# Nanobody mutations against a DUF302 domain-containing protein

The target is a DUF302 domain-containing protein from Alphaproteobacteria.

Target sequence: MSFQQRISIMRFLRICFLVLFCSTPAWAAETPAIEGTRVFQSALTFDEFLLRLKASIAAHKMGIVAEACADCGARKIGVEIAKNRVVMIYHPRFAVRMLKASIAAGIEAPLRLYVAEQKNGTQLTYRLPSFTFAPYGVQDLDAMAYELDGIFEKIVADTLK

Starting nanobody, numbered sequentially rather than by an antibody scheme: EVQLVESGGGVVQPGGSLRLSCAASGFTFSRDDMHWVRQAPGKGPEWVSSIFGTSGATLYADSVKGRFTISRDNSKNTLYLQMNSLRPEDTALYYCARTSFRTVLVIGPNPPFDYSSQGTLVTVSS

This is the structural model for those sequences.
């Protein structure tokens, strides 16, 4: 039997209070939006979080290829939005290993960590490498992606310490 | 048919220690992220700690850092929480929870978890 329902610990009553009466779309609207995505919340300010994230990336032997700043672009057209950054990371050994396994998979690199300012802190989002590479159906990519899943977890854990 | 069963709760004096266990079945334990969440009387749920399935990396709420240690034994499908230097404010019903590696994982002050257990009560009083 498959449980697809999301229930908070305080709300184990997904079916509401009477079986005949309970069928509420409000709780269904909070289901996960994107499979294979990891989201982390932190009380750190955006600037402190980003500083720690970059230090953690370096500590785990990954390089930063580029950053995208959508709030910078918005400001150029007179629009204020919350701070955000896409941090694009790489390592040459993973790049070589990926391209040996599949030239087509090159579109997935560099991998990305997304940092967004929140009302009371900062949010980090990324797509699991294992989910990103799974559609290619290549064993060597799956092995590489599994290693990268672990590296991403360690980067995040060190950032949030 | 996911099942999570906690044990190890009890009454302990401030400064004491307890080790909670969570026996898991009905899923591939070694791939999933596992969590401890607690609920004090009259309060909402509070995230305590997480351990990642792939790396084994751990995260802790500020309120428990340095005192609690999350661990897992994949050969026994069991999650643990070693609680040291317990304080009266640690009094709560403690739950373990699972997040599949395929679902969105949100870790932070108010995480939405997919599964939880009945809980085991920890009471810290002098």
């Amino acid at each position: 039997m498959s449980f697809q329902q999301r229930i908070s610990i305080m709300r184990f009553l997904r079916i509401c209070f009477l079986v005949l009466f309970c069928s509420t779309p409000a709780w269904a609207a909070e289901t996960p939006a994107i499979e294979g995505t990891r989201v982390f919340q932190s009380a750190l300010t955006f600037d402190e979080f980003l500083l720690r994230l970059k230090a953690s990336i370096a500590a785990h032997k990954m390089g930063i290829v580029a950053e995208a700043c959508a709030d910078c672009g918005a400001r150029k057209i007179g629009v204020e939005i919350a701070k955000n950054r896409v941090v694009m990371i790489y390592h040459p050994r993973f790049a070589v290993r990926m391209l040996k396994a599949s030239i087509a998979a090159g579109i997935e690199a560099p991998l990305r960590l997304y940092v967004a300012e929140q009302k009371n802190g900062t949010q980090l989002t990324y797509r699991l490498p294992s989910f990103t590479f799974a559609p290619y159906g290549v064993q060597d990519l799956d092995a590489m992606a599994y290693e990268l899943d672990g590296i991403f977890e360690k980067i995040v854990a060190d950032t949030l310490k | 048919e996911v099942q999570l069963v906690e044990s190890g709760g009890g009454v302990v004096q401030p400064g004491g220690s307890l080790r909670l266990s969570c026996a898991a079945s009905g899923f591939t334990f070694s791939r999933d992220d596992m969590h401890w969440v607690r609920q004090a009387p009259g309060k909402g749920p509070e995230w305590v700690s997480s351990i990642f399935g792939t790396s084994g990396a751990t995260l802790y709420a500020d309120s428990v850092k340095g005192r609690f240690t999350i661990s897992r034994d994949n050969s026994k499908n069991t999650l643990y929480l070693q609680m040291n230097s317990l304080r009266p404010e640690d009094t709560a019903l403690y739950y373990c929870a699972r997040t599949s590696f395929r679902t969105v994982l949100v870790i932070g002050p108010n995480p939405p978890f997919d599964y939880s257990s009945q809980g085991t009560l920890v009471t810290v009083s002098s």

All structures and effects on binding here are computed, not measured, and reflect how a structure prediction model judges each interface.

## 1. F52->N

Binder F52 rests against target F40 and E153, so what happens when it becomes asparagine?

The mutation is predicted to diminish binding sharply, and the starting design remains the parent. The model cannot place this variant reliably. A small polar amide probably cannot replace the ring's contact with target F40.

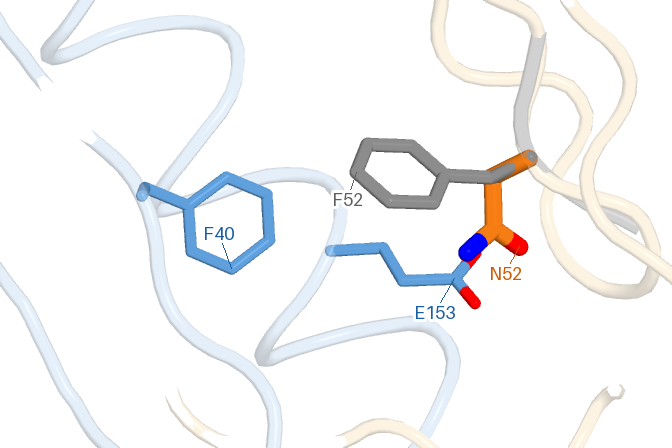
F52->N overlaid on the parent's pose, with the old side chain gray, the new one orange, and target F40 and E153 blue. Dashes in these pictures mark polar contacts in a single prediction; a bond that most other predictions lack is treated as absent in the text.

## 2. F52->G

What if that same ring beside target F40 and E153 gives way to glycine?

The modelled interaction gets far weaker, and F52 stays. Again no dependable binding arrangement emerges, which suggests that losing the large nonpolar surface is the problem in both designs.

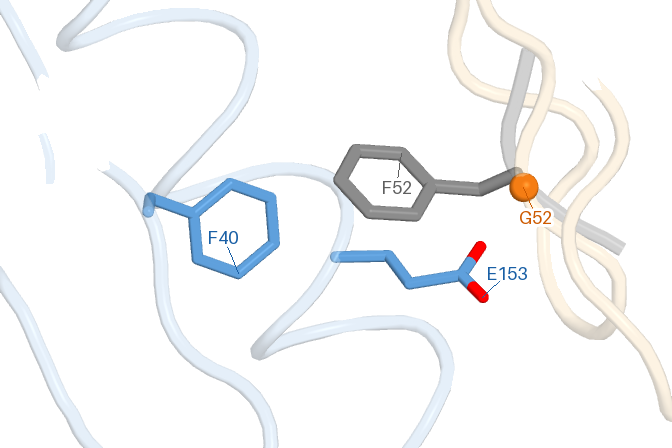
F52->G with target F40 and E153.

## 3. F113->W

Binder F113 has no consistent contact with the target. Does a larger ring make a difference?

Predicted affinity is essentially unchanged, so the parent is kept. W113 finds no lasting partner either. Binder L59 leaves target F40, and binder F101 and T103 lose backbone hydrogen bonds to target R38, at no apparent net cost.

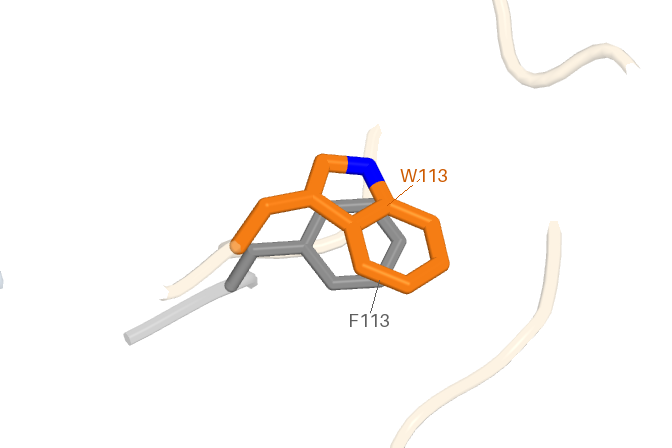
F113->W, with no target residue near enough to draw.

## 4. F113->S

How does small, polar serine fare at the same non-contacting position?

Binding is expected to stay about level, and F113 is retained. The nanobody shifts, but S113 does not steadily engage the target. With both larger and smaller residues tolerated, this side chain seems to matter little.

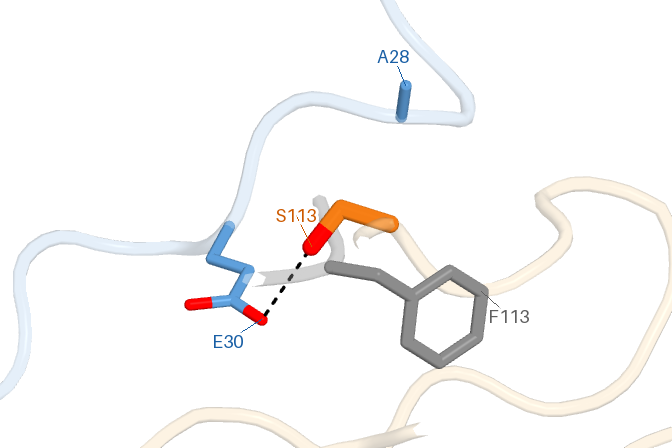
F113->S with target A28 and E30.

## 5. V106->L

Binder V106 lies against target V39. What does the longer leucine do?

The modelled interaction is about as strong as before, and the mutation is not carried forward. L106 touches target V39 and Q41, while binder V104 picks up target A33 and I34. Extra contacts alone do not guarantee a predicted gain.

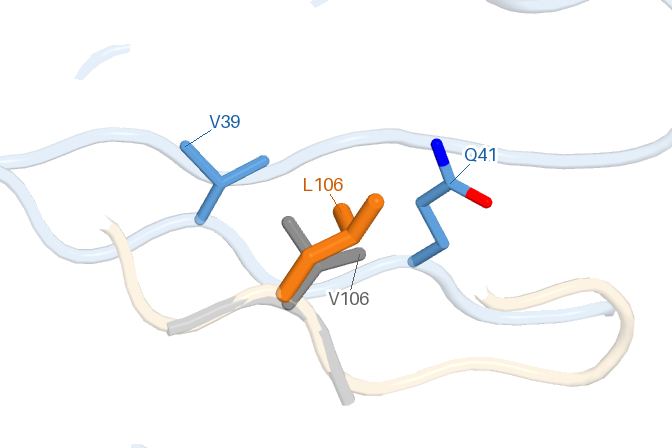
V106->L with target V39 and Q41.

## 6. F101->R

Binder F101 makes a backbone hydrogen bond to target R38. What follows from exchanging its ring for positively charged arginine?

This is expected to enhance affinity, and the design becomes the parent. The nanobody repositions, with binder V104 meeting target A33 and T37, and binder V106 meeting target W27. R101 itself only grazes target F131, so its direct contacts do not explain the gain; the new placement may contribute.

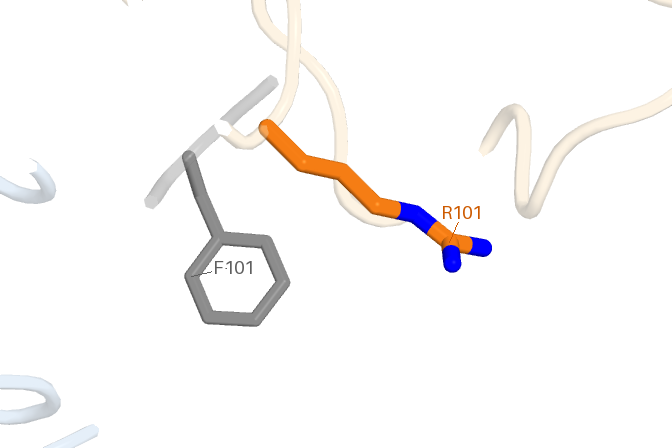
F101->R with the old binder overlaid on the new pose and no target residue near enough to draw.

## 7. R101->H

The parent's R101 just brushes target F131. How does histidine compare?

The modelled interaction gets weaker, so R101 stays. In a shifted pose, H101 makes a backbone hydrogen bond to target R38, as phenylalanine does, and binder V104 leaves target T37. Both rings lack arginine's reach and dependable charge, which may be what this position needs.

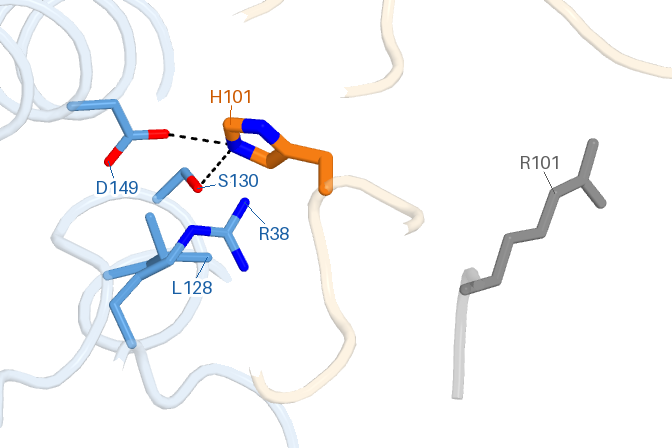
R101->H with target R38, L128, S130 and D149, the old binder overlaid on the new pose.

## 8. F52->N

Binder F52 still sits against target F40 and E153. What does asparagine do with R101 now in the nanobody?

It is expected to reduce affinity greatly, and the parent stands. The model again finds no trustworthy placement, so R101 apparently cannot compensate for the missing ring.

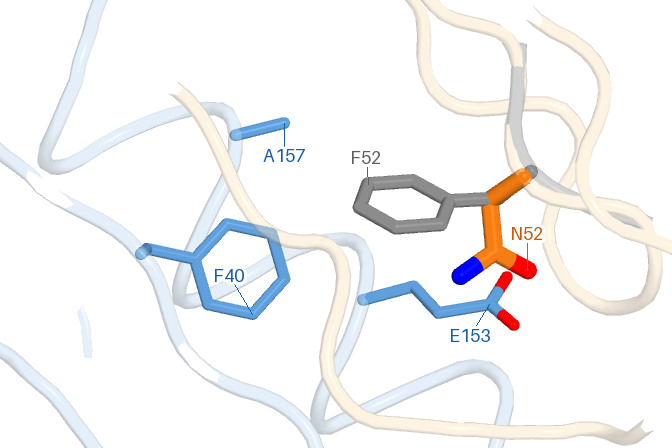
F52->N overlaid on the parent's pose, with target F40, E153 and A157.

## 9. L105->T

Binder L105 forms main-chain hydrogen bonds with target strand residues T37 and V39 and leans on R38. What is the effect of threonine?

Binding is predicted to diminish, and L105 is kept. The nanobody moves, T105 merely skims target V39, and binder V104 loses target T37. Although the lost hydrogen bonds belong to the backbone, leucine's side chain probably helps hold it in register.

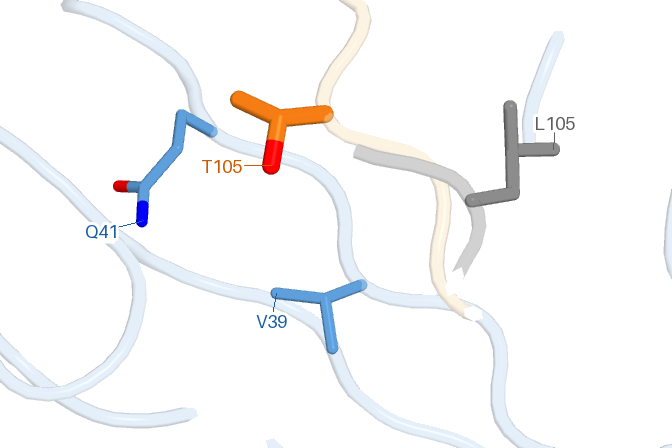
L105->T with target V39 and Q41, the old binder overlaid on the new pose.

## 10. P112->S

Binder P112 contacts target P25 and W27. What happens when rigid proline becomes serine?

The mutation is predicted to boost binding, and it joins R101 in a new parent. S112 has no persistent target contact. As the pose adjusts, binder V104 trades target T37 for I34, and binder V106 releases target W27. Removing proline's constraint may let the loop settle more favorably, though the contacts alone do not establish this.

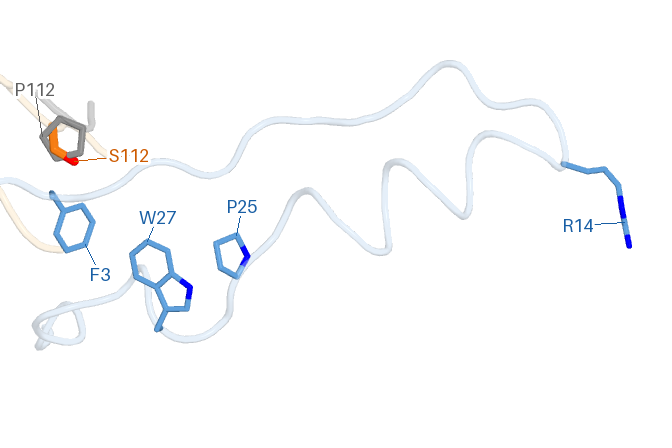
P112->S with target F3, R14, P25 and W27.

## 11. G108->N

Binder G108 makes only glancing contact with target Q41. What does adding an amide side chain do?

The modelled interaction becomes much weaker, so glycine remains. N108 still hardly reaches target Q41, while the pose changes and binder R102 meets target F131. These contacts leave the loss unexplained. The loop may need glycine's small size or unusual backbone angles.

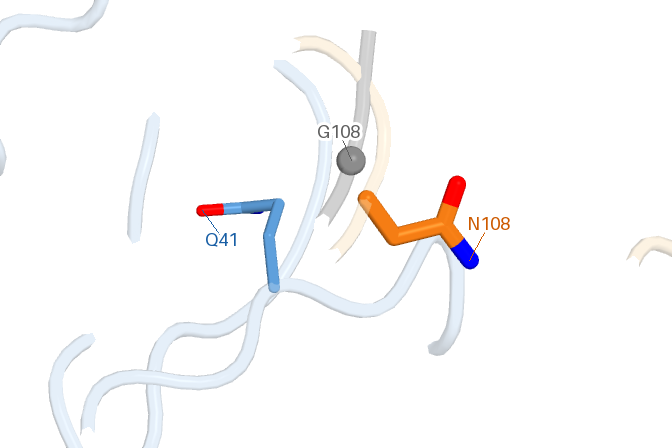
G108->N with target Q41, the old binder overlaid on the new pose.

## 12. L105->K

Binder L105 pairs with the backbone of target T37 and V39 and rests on R38. How does lysine fare here?

A large drop in affinity is predicted, and the parent is unchanged. K105 lies against target R38 and F40 and keeps the V39 backbone bond, but not the one to T37. Binder R101 loses target L128, and binder R102 loses its salt bridge to target E35. New contacts from binder R102 to target F131 and binder V104 to target T37 do not compensate. A positive charge beside target R38 is probably unfavorable; together with threonine, this points to a nonpolar preference.

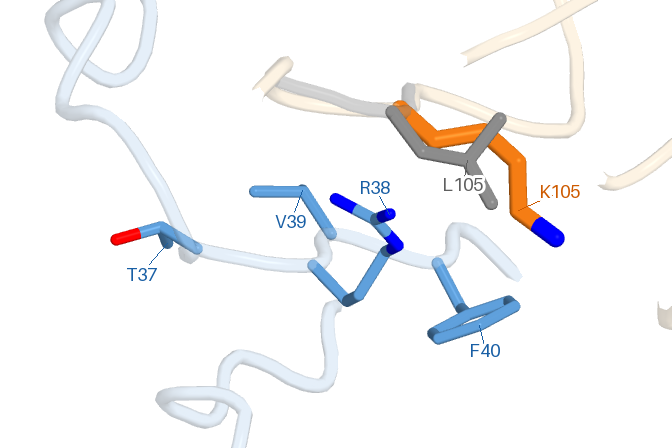
L105->K with target T37, R38, V39 and F40.

## 13. T103->Q

Binder T103 makes a backbone hydrogen bond to target R38. Does a longer polar side chain matter?

Expected affinity holds steady, and T103 stays. Q103 preserves the bond, while binder R102 gains target F131 and binder V104 gains target T37. The bond's reliance on backbone plausibly explains the tolerance.

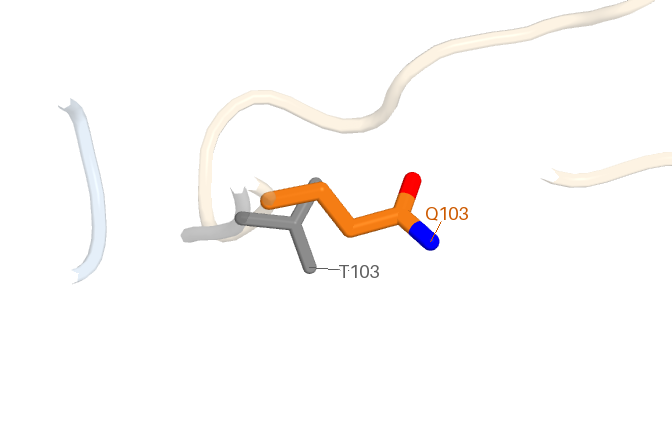
T103->Q, with no target residue near enough to draw.

## 14. S55->F

Binder S55 sits against target helix residues G150, E153 and K154, with backbone and side-chain hydrogen bonds to E153. What does phenylalanine change?

It is predicted to diminish binding severely, so serine is retained. F55 touches target G150 and K154 but loses the bonds to E153. Binder T54 now hydrogen bonds to target E153 and leaves D149. The bulky ring has no hydroxyl and likely fits poorly this close to the helix.

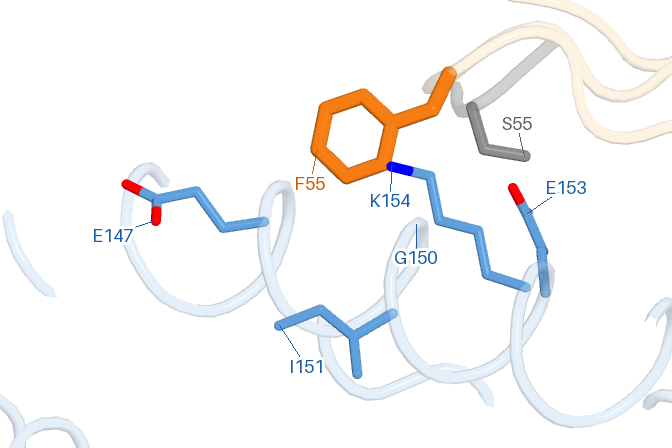
S55->F with target E147, G150, I151, E153 and K154.

## 15. A57->N

Binder A57 lightly touches target E153, K154 and A157. What comes of extending it to asparagine?

The mutation is expected to reduce affinity and is not kept. N57 presses against target K154 and A157, while binder V104 exchanges target A33 and I34 for T37. The larger residue may nudge the nanobody away from its preferred fit.

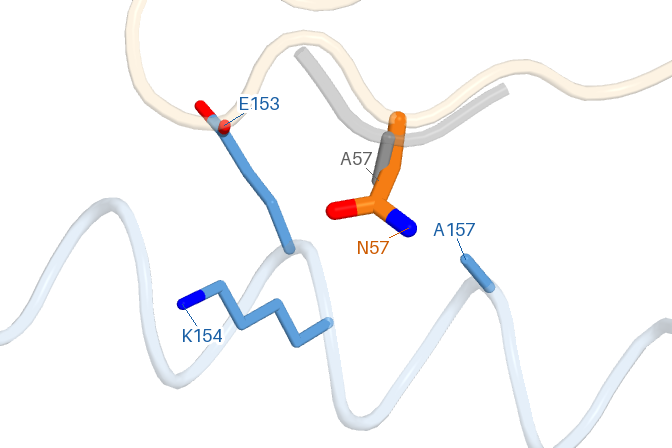
A57->N with target E153, K154 and A157.

## What this target wants from a binder

The best design carries F101->R/P112->S and is predicted to bind far more strongly than the start.

Its sequence: EVQLVESGGGVVQPGGSLRLSCAASGFTFSRDDMHWVRQAPGKGPEWVSSIFGTSGATLYADSVKGRFTISRDNSKNTLYLQMNSLRPEDTALYYCARTSRRTVLVIGPNPSFDYSSQGTLVTVSS

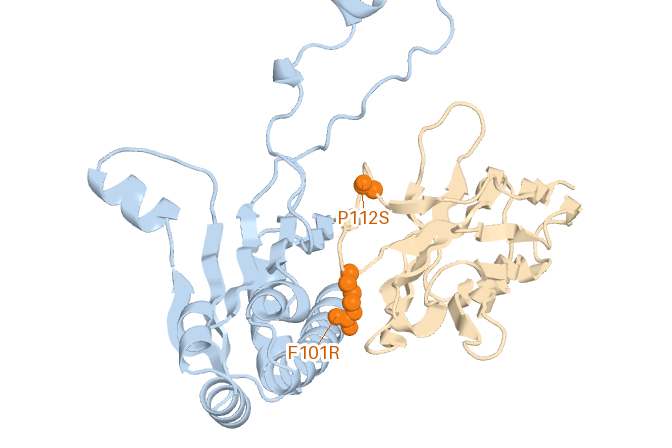
The whole final complex, with the target pale blue, the binder pale orange, and the side chains from F101->R/P112->S as orange spheres.

In this confidently modelled complex, binder L105 and I107 pair through their backbones with the target strand from T37 to Q41. Binder F52 and L59 span target F40 and the neighboring helix, which binder T54 and S55 also contact. Binder R101 now forms a salt bridge with target D149, hydrogen bonds to S130 and lies against L128 and Y146, a plausible reason for arginine's advantage. Further salt bridges join binder D33 to target R38 and binder R102 to target E35.

On the binder, the predictions favor an aromatic ring at 52, a small hydrogen-bonding residue at 55, a small side chain at 57, arginine at 101, nonpolar leucine at 105, glycine at 108 and serine over proline at 112. Positions 103, 106 and 113 tolerate the replacements tried. The predictions argue against removing the ring at 52, adding bulk at 55, 57 or 108, and placing a polar or positively charged side chain at 105.